Designing a minibinder against RdfA

The target is rod-determining factor RdfA from an unclassified Halorubrum, possibly one domain of it: MPTEEDLQQDSDGAQQPKQQTLDGDTAEIDYKESSSSQGAKVRRVIRKYNLDGLGQELKQKYTGPGRRWSLRELEEEFNLEVLDHSTRGAQVKEEEYHDCIQRLKSNDRELTQERLRLLGVDGKEVLNDMVTYETIRLYLKNFHGATAQERFVSPSKSAETVELLHHRLRRVLSDILERHHRRDEVPAEPEIDSTVGVVCPDCGATVSAVKYLQLQTCPNCL

The starting design is an 89-residue minibinder: SPEDWGIKLDIGGGKKVYYSDVLLAFALAELETDDEEEQVKFAKDFLAQEYPEVNEVVSDKRMLKAYRAYEDYQEDEDKKEEFIKAFTG

Modelled complex:
């Protein structure tokens, strides 16, 4: 069994962190007691580890317009920053931080906490200060107003979603027609003639929705 | 890639779902909400409309792993097989 307790006993004063209060750093957040997990931990940890600017960096990476980082990528980045700053600038390679995080989440926890202790790091304190993607999500939502609706979604990704919807429609319709034909409720299985179009407000033409999105303009107005 | 959309994925219990429907479920979940728990529920409910057995065969934990792998795959085409494996168990 892991002996996490042994590593937690290395430092007397750091065994029982106590700060559980919800802090609002921007404005009029509803202070219901059940909202203590509304992402405020991210703010507290940023202050604790002196990670100024990381909150804005998380927001920019999440919303784009460049490559958008997933919440899981942001979780990993945040926890790497916590670990890096807790080692007080020790010469630890990035690959070793990734390995440490994975081992802290696994049955190898005791060995990893012992290694961190040799670097002068309280492994229990660091693990307690790490966040989940959900905590990052709530932080971005509640303290930066960043939500999925504000993520940059490319028109070509949107076009693929439309194509997937159309593909499903054709398959389901084919199955419906086959079923009713088997029951003699329709005389034959017809060919499916379906397209997804939009009407251009400038020229009035009906054009492919997929092409409209891919070209980011009306293909008829070109 | 559309060439793979006709492939069926084995979800267990002798049940299969179209790969394209899995892609669609996750794409729509991503647009619907930014809460991972809500995204998993949405995708599972969406798939269950055509494949009711999804509710019995695919756990929420497995859907969560699959959604996380889907997000990775959207940013790195080389992670397609990891995504498929995460979904098929």
């Amino acid at each position: 069994m892991p002996t996490e307790e042994d590593l937690q006993q290395d430092s007397d004063g750091a065994q029982q962190p106590k700060q559980q209060t919800l802090d609002g750093d921007t404005a009029e957040i509803d202070y219901k007691e059940s909202s203590s997990s509304q992402g405020a931990k991210v703010r507290r940890v940023i202050r604790k580890y002196n990670l100024d600017g990381l909150g804005q960096e998380l927001k920019q990476k999440y919303t784009g317009p460049g490559r958008r980082w997933s919440l899981r990528e942001l979780e990993e980045e945040f926890n790497l920053e916590v670990l890096d700053h807790s080692t007080r600038g020790a010469q630890v390679k990035e690959e070793e931080y990734h390995d440490c995080i994975q081992r802290l989440k696994s049955n190898d926890r005791e060995l990893t906490q012992e290694r961190l202790r040799l670097l002068g790091v309280d492994g229990k304190e660091v693990l307690n200060d790490m966040v989940t993607y959900e905590t990052i999500r709530l932080y971005l939502k509640n303290f930066h107003g960043a939500t999925a609706q504000e993520r940059f979604v490319s028109p070509s990704k949107s076009a693929e979603t439309v194509e997937l919807l159309h593909h499903r429609l054709r398959r389901v319709l084919s199955d419906i027609l086959e079923r009713h034909h088997r029951r003699d409720e329709v005389p034959a299985e017809p060919e499916i003639d379906s397209t997804v179009g939009v009407v251009c407000p400038d020229c009035g033409a009906t054009v492919s929705a997929v092409k409209y999105l891919q070209l980011q303009t009306c293909p008829n107005c070109l | 890639s559309p060439e793979d959309w006709g492939i069926k994925l084995d979800i267990g219990g002798g049940k299969k779902v179209y790969y394209s429907d899995v892609l669609l479920a996750f794409a729509l979940a991503e647009l619907e909400t930014d809460d991972e728990e809500e995204q998993v529920k949405f995708a599972k409910d969406f798939l269950a409309q055509e494949y009711p057995e999804v509710n019995e065969v695919v756990s929420d934990k497995r859907m969560l792993k699959a959604y996380r792998a889907y997000e990775d795959y959207q940013e790195d085409e080389d992670k397609k097989e990891e995504f498929i494996k995460a979904f098929t168990g």

The site has two main parts. One is a target helix running through Lys157, Thr161, Leu164, Leu165, Arg168 and Arg171, which faces the binder's first helix. The other is a highly charged loop and helix including Arg67, Arg72, Glu73 and Glu76. All structures and binding outcomes here are computed, not measured. Each variant is compared with the baseline, the best design up to that point.

We begin with Asp21Pro, in the binder's first helix, where the aspartate forms salt bridges with the target's Arg168 and Arg171. The predicted outcome is a large decline in binding, and the starting design remains the baseline. No reliable bound arrangement emerges. Proline removes the negative charge and also lacks the backbone NH used in helical hydrogen bonding, so either effect could be responsible.

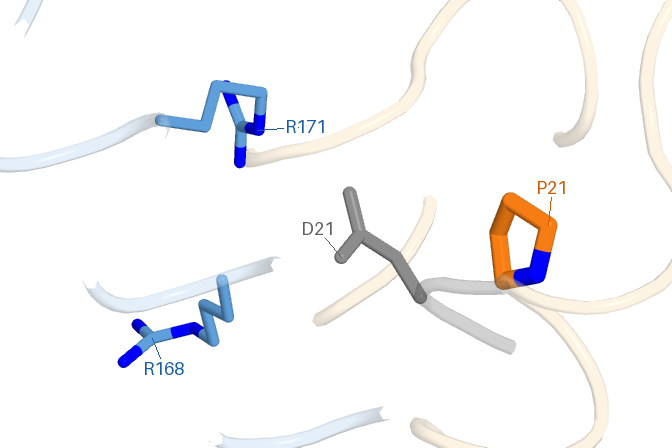
Asp21Pro beside the target's Arg168 and Arg171, with the old side chain gray, the new one orange and target residues blue. Here and below, any dashes link polar atoms that lie close in one sampled model; the discussion ignores those that don't recur across predictions.

Next, Leu31Glu and Glu71Ser come together. Leu31, in the first helix, only grazes the target's Gln149 and Val153, while Glu71, in the fourth, has no lasting contact. This variant is predicted to bind more tightly and becomes the baseline. Glu31 rests against Val153 and hydrogen bonds to the target's Ser158, and Ser71 brushes its Arg67. The binder also shifts, bringing its Ala27 onto the target's Thr161 and its Leu28 onto Leu165, while its Asp34 loses a salt bridge to Arg137. Closer seating of the first helix may explain the gain, but we cannot credit either swap alone.

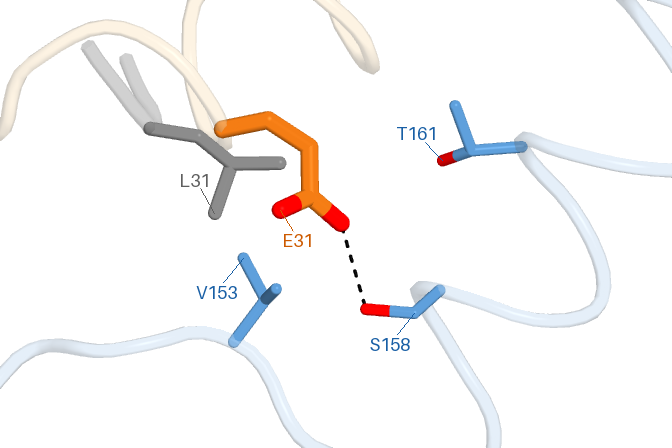
Leu31Glu with the target's Val153, Ser158 and Thr161.

Leu28Trp and Glu31His both alter the first helix. Leu28 lies against the target's Thr161 and Leu165, and Glu31 meets its Val153 and Ser158. Predicted affinity goes down, so neither swap is kept. Trp28 touches the same partners as leucine, while His31 contacts Val153, Ser158 and Thr161 without the hydrogen bond. That missing bond or the bulk of the rings could be the cost.

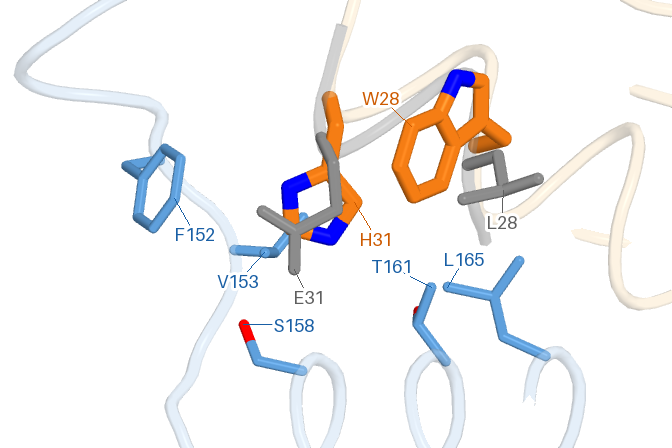
Leu28Trp and Glu31His with the target's Val153, Ser158, Thr161 and Leu165.

Another pair is Asp34Ser and Arg68Thr. The binder's loop residue Asp34 touches the target's Ala148 and Arg151, and its fourth-helix Arg68 forms salt bridges with the target's Glu73 and Glu76. Compared with the baseline, this variant shows about the same predicted affinity and is not adopted. Ser34 hydrogen bonds to the backbone of Ala148, Thr68 makes no stable contact, and the binder's Gln74 reaches the target's Lys157. Gains and losses may cancel, so we cannot conclude that each swap is neutral.

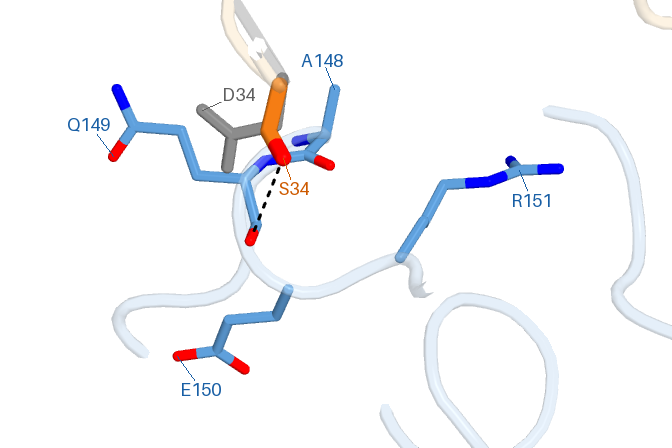
Asp34Ser near the target's Ala148 and Arg151, with the old binder overlaid on the new pose.

Glu37Asp shortens a side chain in the binder's second helix that forms a salt bridge with the target's Arg72. The variant is predicted to bind better and becomes the baseline. Asp37 keeps the bridge and now also packs against the arginine. With one methylene fewer, aspartate probably holds the same charge in a snugger, less flexible fit.

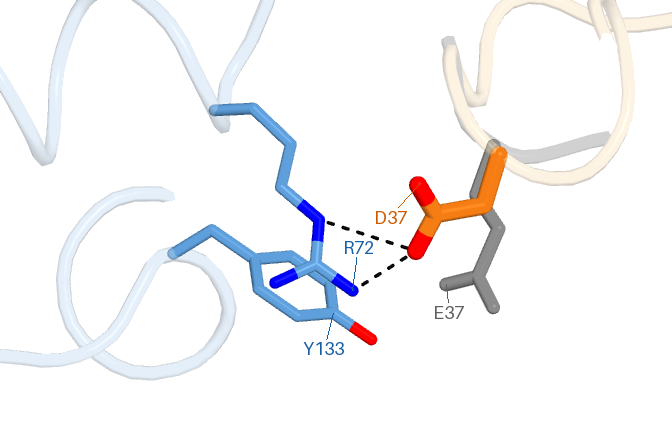
Glu37Asp with the target's Arg72 and Tyr133.

At the same position, Asp37Trp replaces that acidic partner of the target's Arg72 with a large aromatic ring. The computed outcome is a decline, and Asp37 stays. Tryptophan still lies against Arg72 but cannot form a salt bridge, and a new bridge from the binder's Asp35 apparently does not compensate. The first helix also loses three contacts with the target: Ala27 with Thr161, Leu28 with Leu165, and Glu31 with Ser158. A swap can evidently have effects well beyond its neighbors.

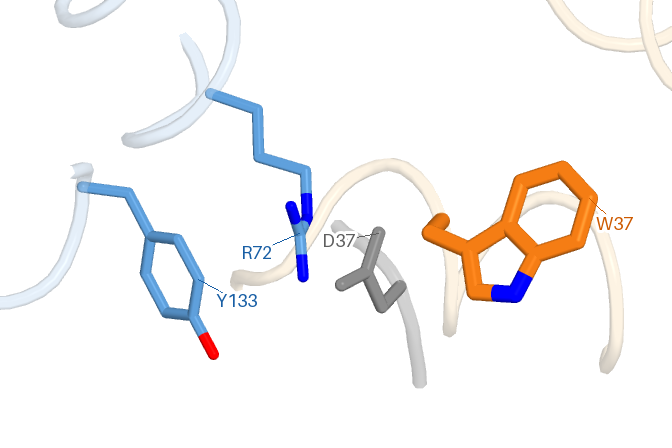
Asp37Trp with the target's Arg72 and Tyr133.

Trp5Ala changes a binder loop residue whose ring covers the target's Glu163, Leu164 and His167. Taken alone, this swap is predicted to make binding far weaker, and it is discarded. Alanine manages only a glancing contact with His167. A methyl group cannot bury the surface that an indole does, which suggests that this loop supplies an important hydrophobic anchor.

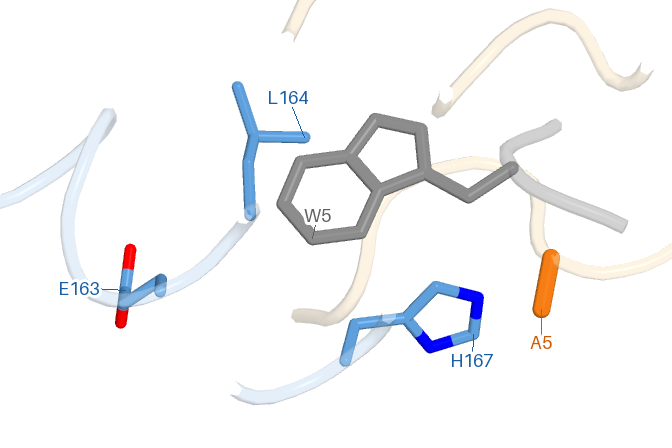
Trp5Ala with the target's Glu163, Leu164 and His167.

Arg68Lys keeps the charge of a binder residue that bridges to the target's Glu73 and Glu76 and makes a backbone hydrogen bond with its Arg67. Predicted affinity falls, and the arginine stays. Lys68 finds no lasting partner, and the same three first-helix contacts disappear. Arginine's broad guanidinium group probably spans two carboxylates better than lysine's single amine. Still, threonine was tolerated here alongside Asp34Ser in an earlier baseline, so the value of these bridges seems to depend on context.

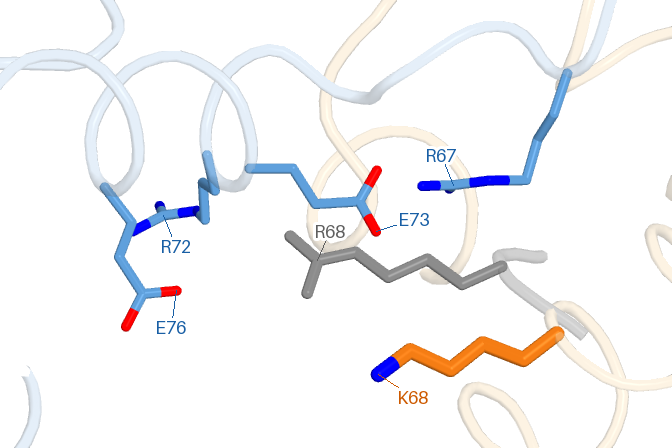
Arg68Lys with the target's Arg67, Arg72, Glu73 and Glu76.

Ala27Asn enlarges a first-helix residue that sits against the target's Thr161. Relative to the baseline, this binder shows a loss of predicted affinity and is set aside. Asn27 hydrogen bonds to the target's Glu160 and Thr161 and touches Lys157, but the binder's Leu28 loses its contact with Leu165, and its Glu31 the bond to Ser158. The larger side chain may keep the helix from settling closely.

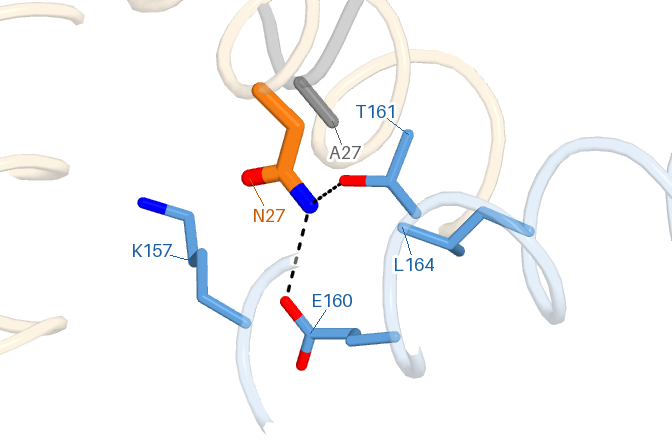
Ala27Asn with the target's Lys157, Glu160 and Thr161.

Ser20Gln lengthens another first-helix residue, one that only skims the target's Leu164, His167 and Arg171. The variant is predicted to bind worse and is dropped. Yet Gln20 hydrogen bonds to His167, Arg171 and the backbone of Leu164, and it packs against His167 and Arg168. These contacts do not explain the result. Polar groups must shed water to bond at an interface, so extra hydrogen bonds need not be a net gain.

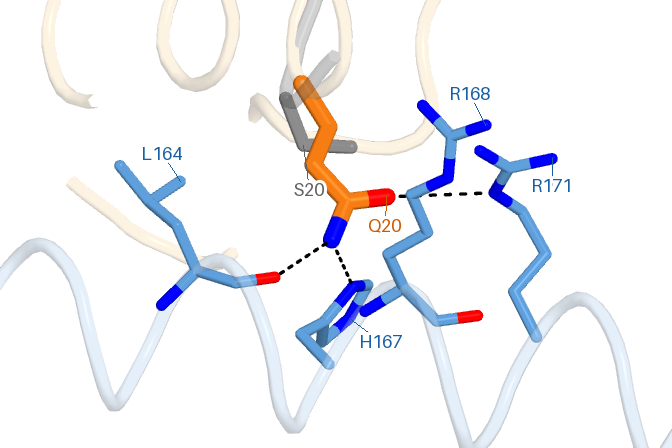
Ser20Gln with the target's Leu164, His167, Arg168 and Arg171.

Arg68Glu reverses the charge of the binder residue that pairs with the target's Glu73 and Glu76. The predicted outcome is a steep decline, and the baseline stands. Glu68 holds no contact with the target, and the three first-helix contacts are again lost. Lysine and threonine also give up the salt bridges but fare better, so repulsion from the two target glutamates is a likely added penalty.

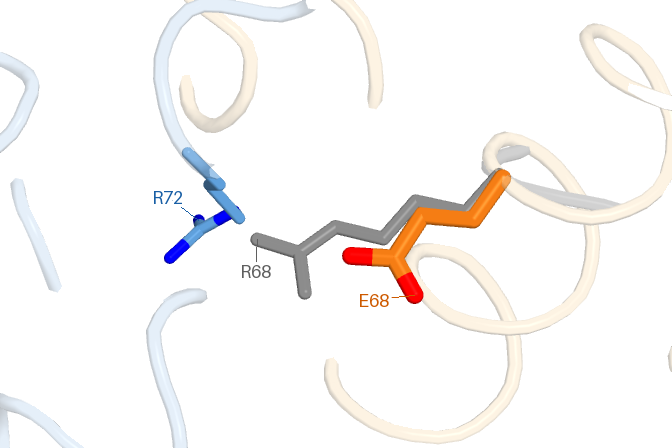
Arg68Glu near the target's Arg72, with the old binder overlaid on the new pose.

Leu28His changes the binder leucine that rests on the target's Thr161 and Leu165. On its own, this swap is expected to make binding much weaker, and Leu28 is retained. Histidine hardly reaches Leu165, and the binder moves, picking up backbone hydrogen bonds to the target's Gln149 while losing side-chain bonds to its Ser158 and Ser70. A polar ring appears to be a poor match for this largely nonpolar patch.

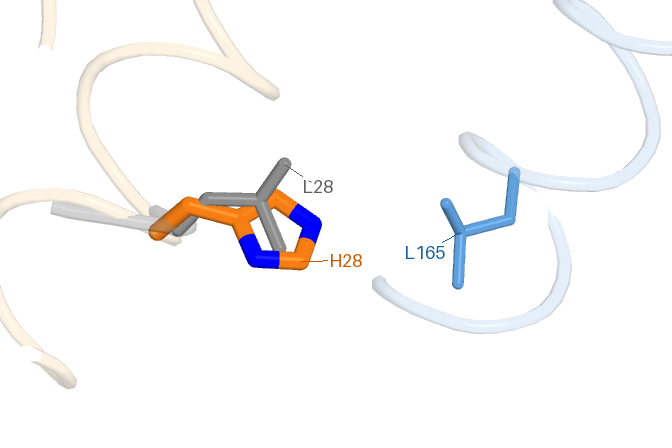
Leu28His near the target's Leu165, with the old binder overlaid on the new pose.

Glu36Gln neutralizes a second-helix residue that hydrogen bonds to the target's Ser70, touches its Arg72 and lies near the like charge of its Glu73. Predicted affinity decreases, so Glu36 stays. Gln36 keeps the bond to Ser70 but loses touch with Arg72, and the binder's Arg68 loses its backbone bond to the target's Arg67. Attraction to the nearby arginine may outweigh the repulsion from Glu73, so a single like-charge pair is not necessarily a flaw.

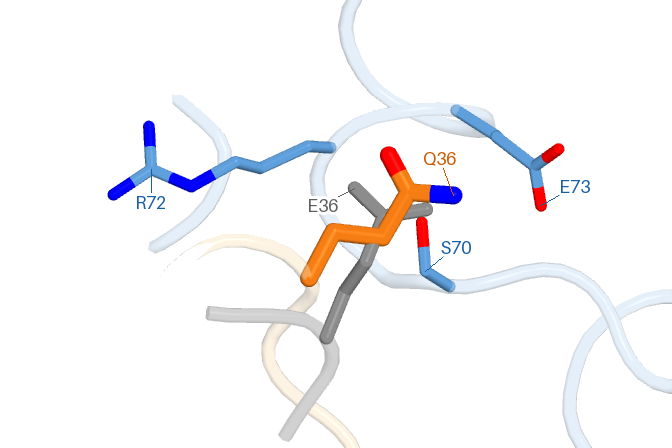
Glu36Gln with the target's Ser70, Arg72 and Glu73.

Glu31Gln makes the same substitution in the first helix, where the glutamate touches the target's Val153 and hydrogen bonds to Ser158. Against the baseline, the binder shows lower predicted affinity, and the swap is not carried forward. Gln31 makes no persistent contact, and the binder's Ala27 and Leu28 lose their hold on Thr161 and Leu165. The two side chains are nearly the same size, so charge probably matters: a carboxylate accepts a stronger hydrogen bond than an amide. The lost bond with His31 fits this reading.

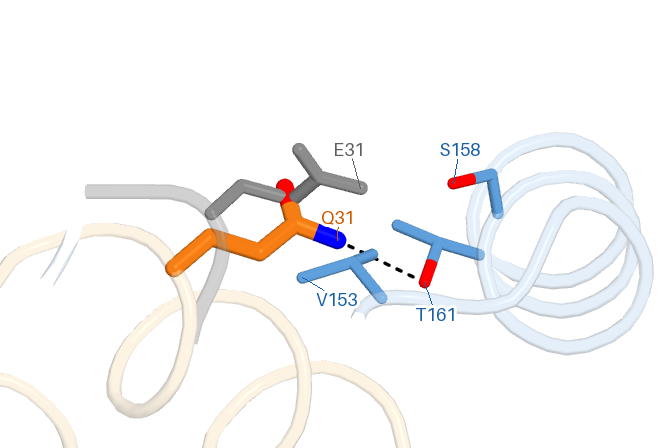
Glu31Gln with the target's Val153, Ser158 and Thr161.

Leu28Arg puts a long, positive side chain in place of the binder leucine that covers the target's Thr161 and Leu165. The variant is predicted to bind far worse and is dropped. Arg28 only grazes Thr161, and the binder shifts, losing its hydrogen bonds to the target's Ser158 and Ser70. Histidine and arginine both give up the packing here, whereas tryptophan keeps it and its paired variant suffers less. The position therefore seems to need hydrophobic character.

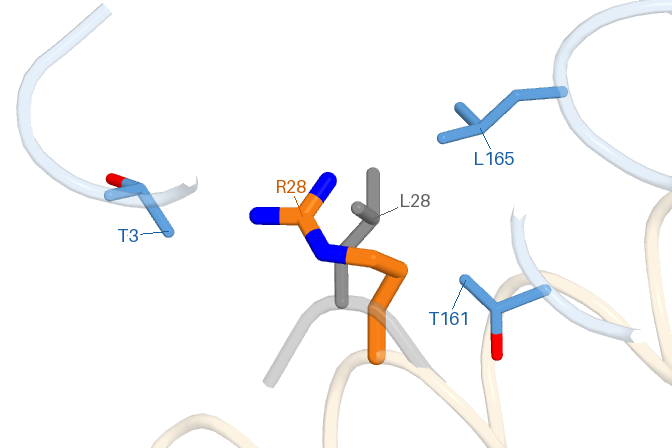
Leu28Arg with the target's Thr161 and Leu165.

One helical turn away, Leu24Asn replaces a binder leucine nestled among the target's Leu164, Leu165 and Arg168. The computed outcome is a large decline in binding, and Leu24 stays. The binder can no longer be placed on the target with confidence. Asparagine is branched much like leucine but polar, so it would likely bury an unsatisfied amide in the hydrophobic center of the interface.

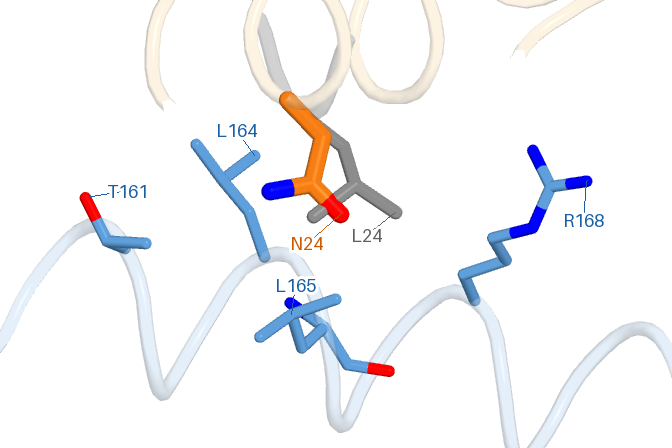
Leu24Asn with the target's Leu164, Leu165 and Arg168.

Ser71Met changes a fourth-helix residue that lightly brushes the target's Arg67. Taken alone, this variant is predicted to bind more tightly, and it becomes the baseline. Met71 now packs against Arg67. Arginine has a nonpolar stem beneath its charged tip, and the long, flexible methionine can probably cover surface there that serine cannot reach.

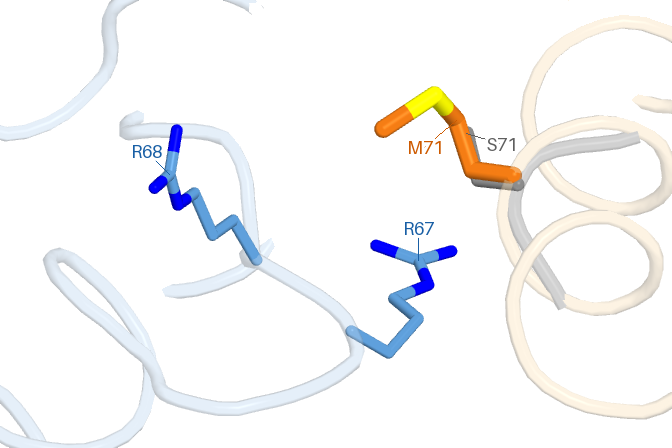
Ser71Met with the target's Arg67 and Arg68.

The best design overall carries Leu31Glu, Glu37Asp and Glu71Met, the last reached by way of serine. It is predicted to bind far better than the starting design, with a confidently modelled interface.

Its sequence is: SPEDWGIKLDIGGGKKVYYSDVLLAFALAEEETDDEDEQVKFAKDFLAQEYPEVNEVVSDKRMLKAYRAYMDYQEDEDKKEEFIKAFTG

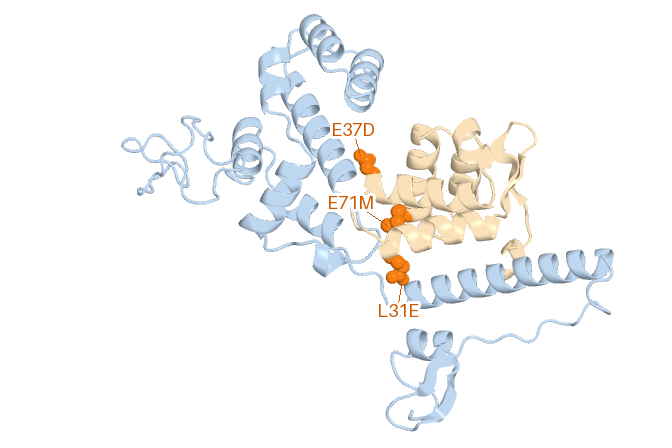
The final complex, with the target pale blue, the binder pale orange and the side chains that differ from the start as orange spheres.

What does this target want? The predictions favor a hydrophobic center, with the binder's Trp5, Leu24 and Leu28 covering the target's Thr161, Leu164, Leu165 and His167. Beside it, they favor keeping binder positions 20 and 27 small. Around that center they favor well-placed acids on the binder: Asp21 for the target's Arg168 and Arg171, Glu31 for Ser158, Glu36 for Ser70, and the short Asp37 for Arg72. On the fourth helix, they favor arginine at 68, facing the target's Glu73 and Glu76, and methionine at 71, against its Arg67.

The predictions argue most strongly against shrinking the binder's Trp5, putting polar or charged residues at 24 or 28, proline at 21 and an acid at 68. They also disfavor neutralizing the acids at 31, 36 and 37, and enlarging 20 or 27, even when that adds hydrogen bonds.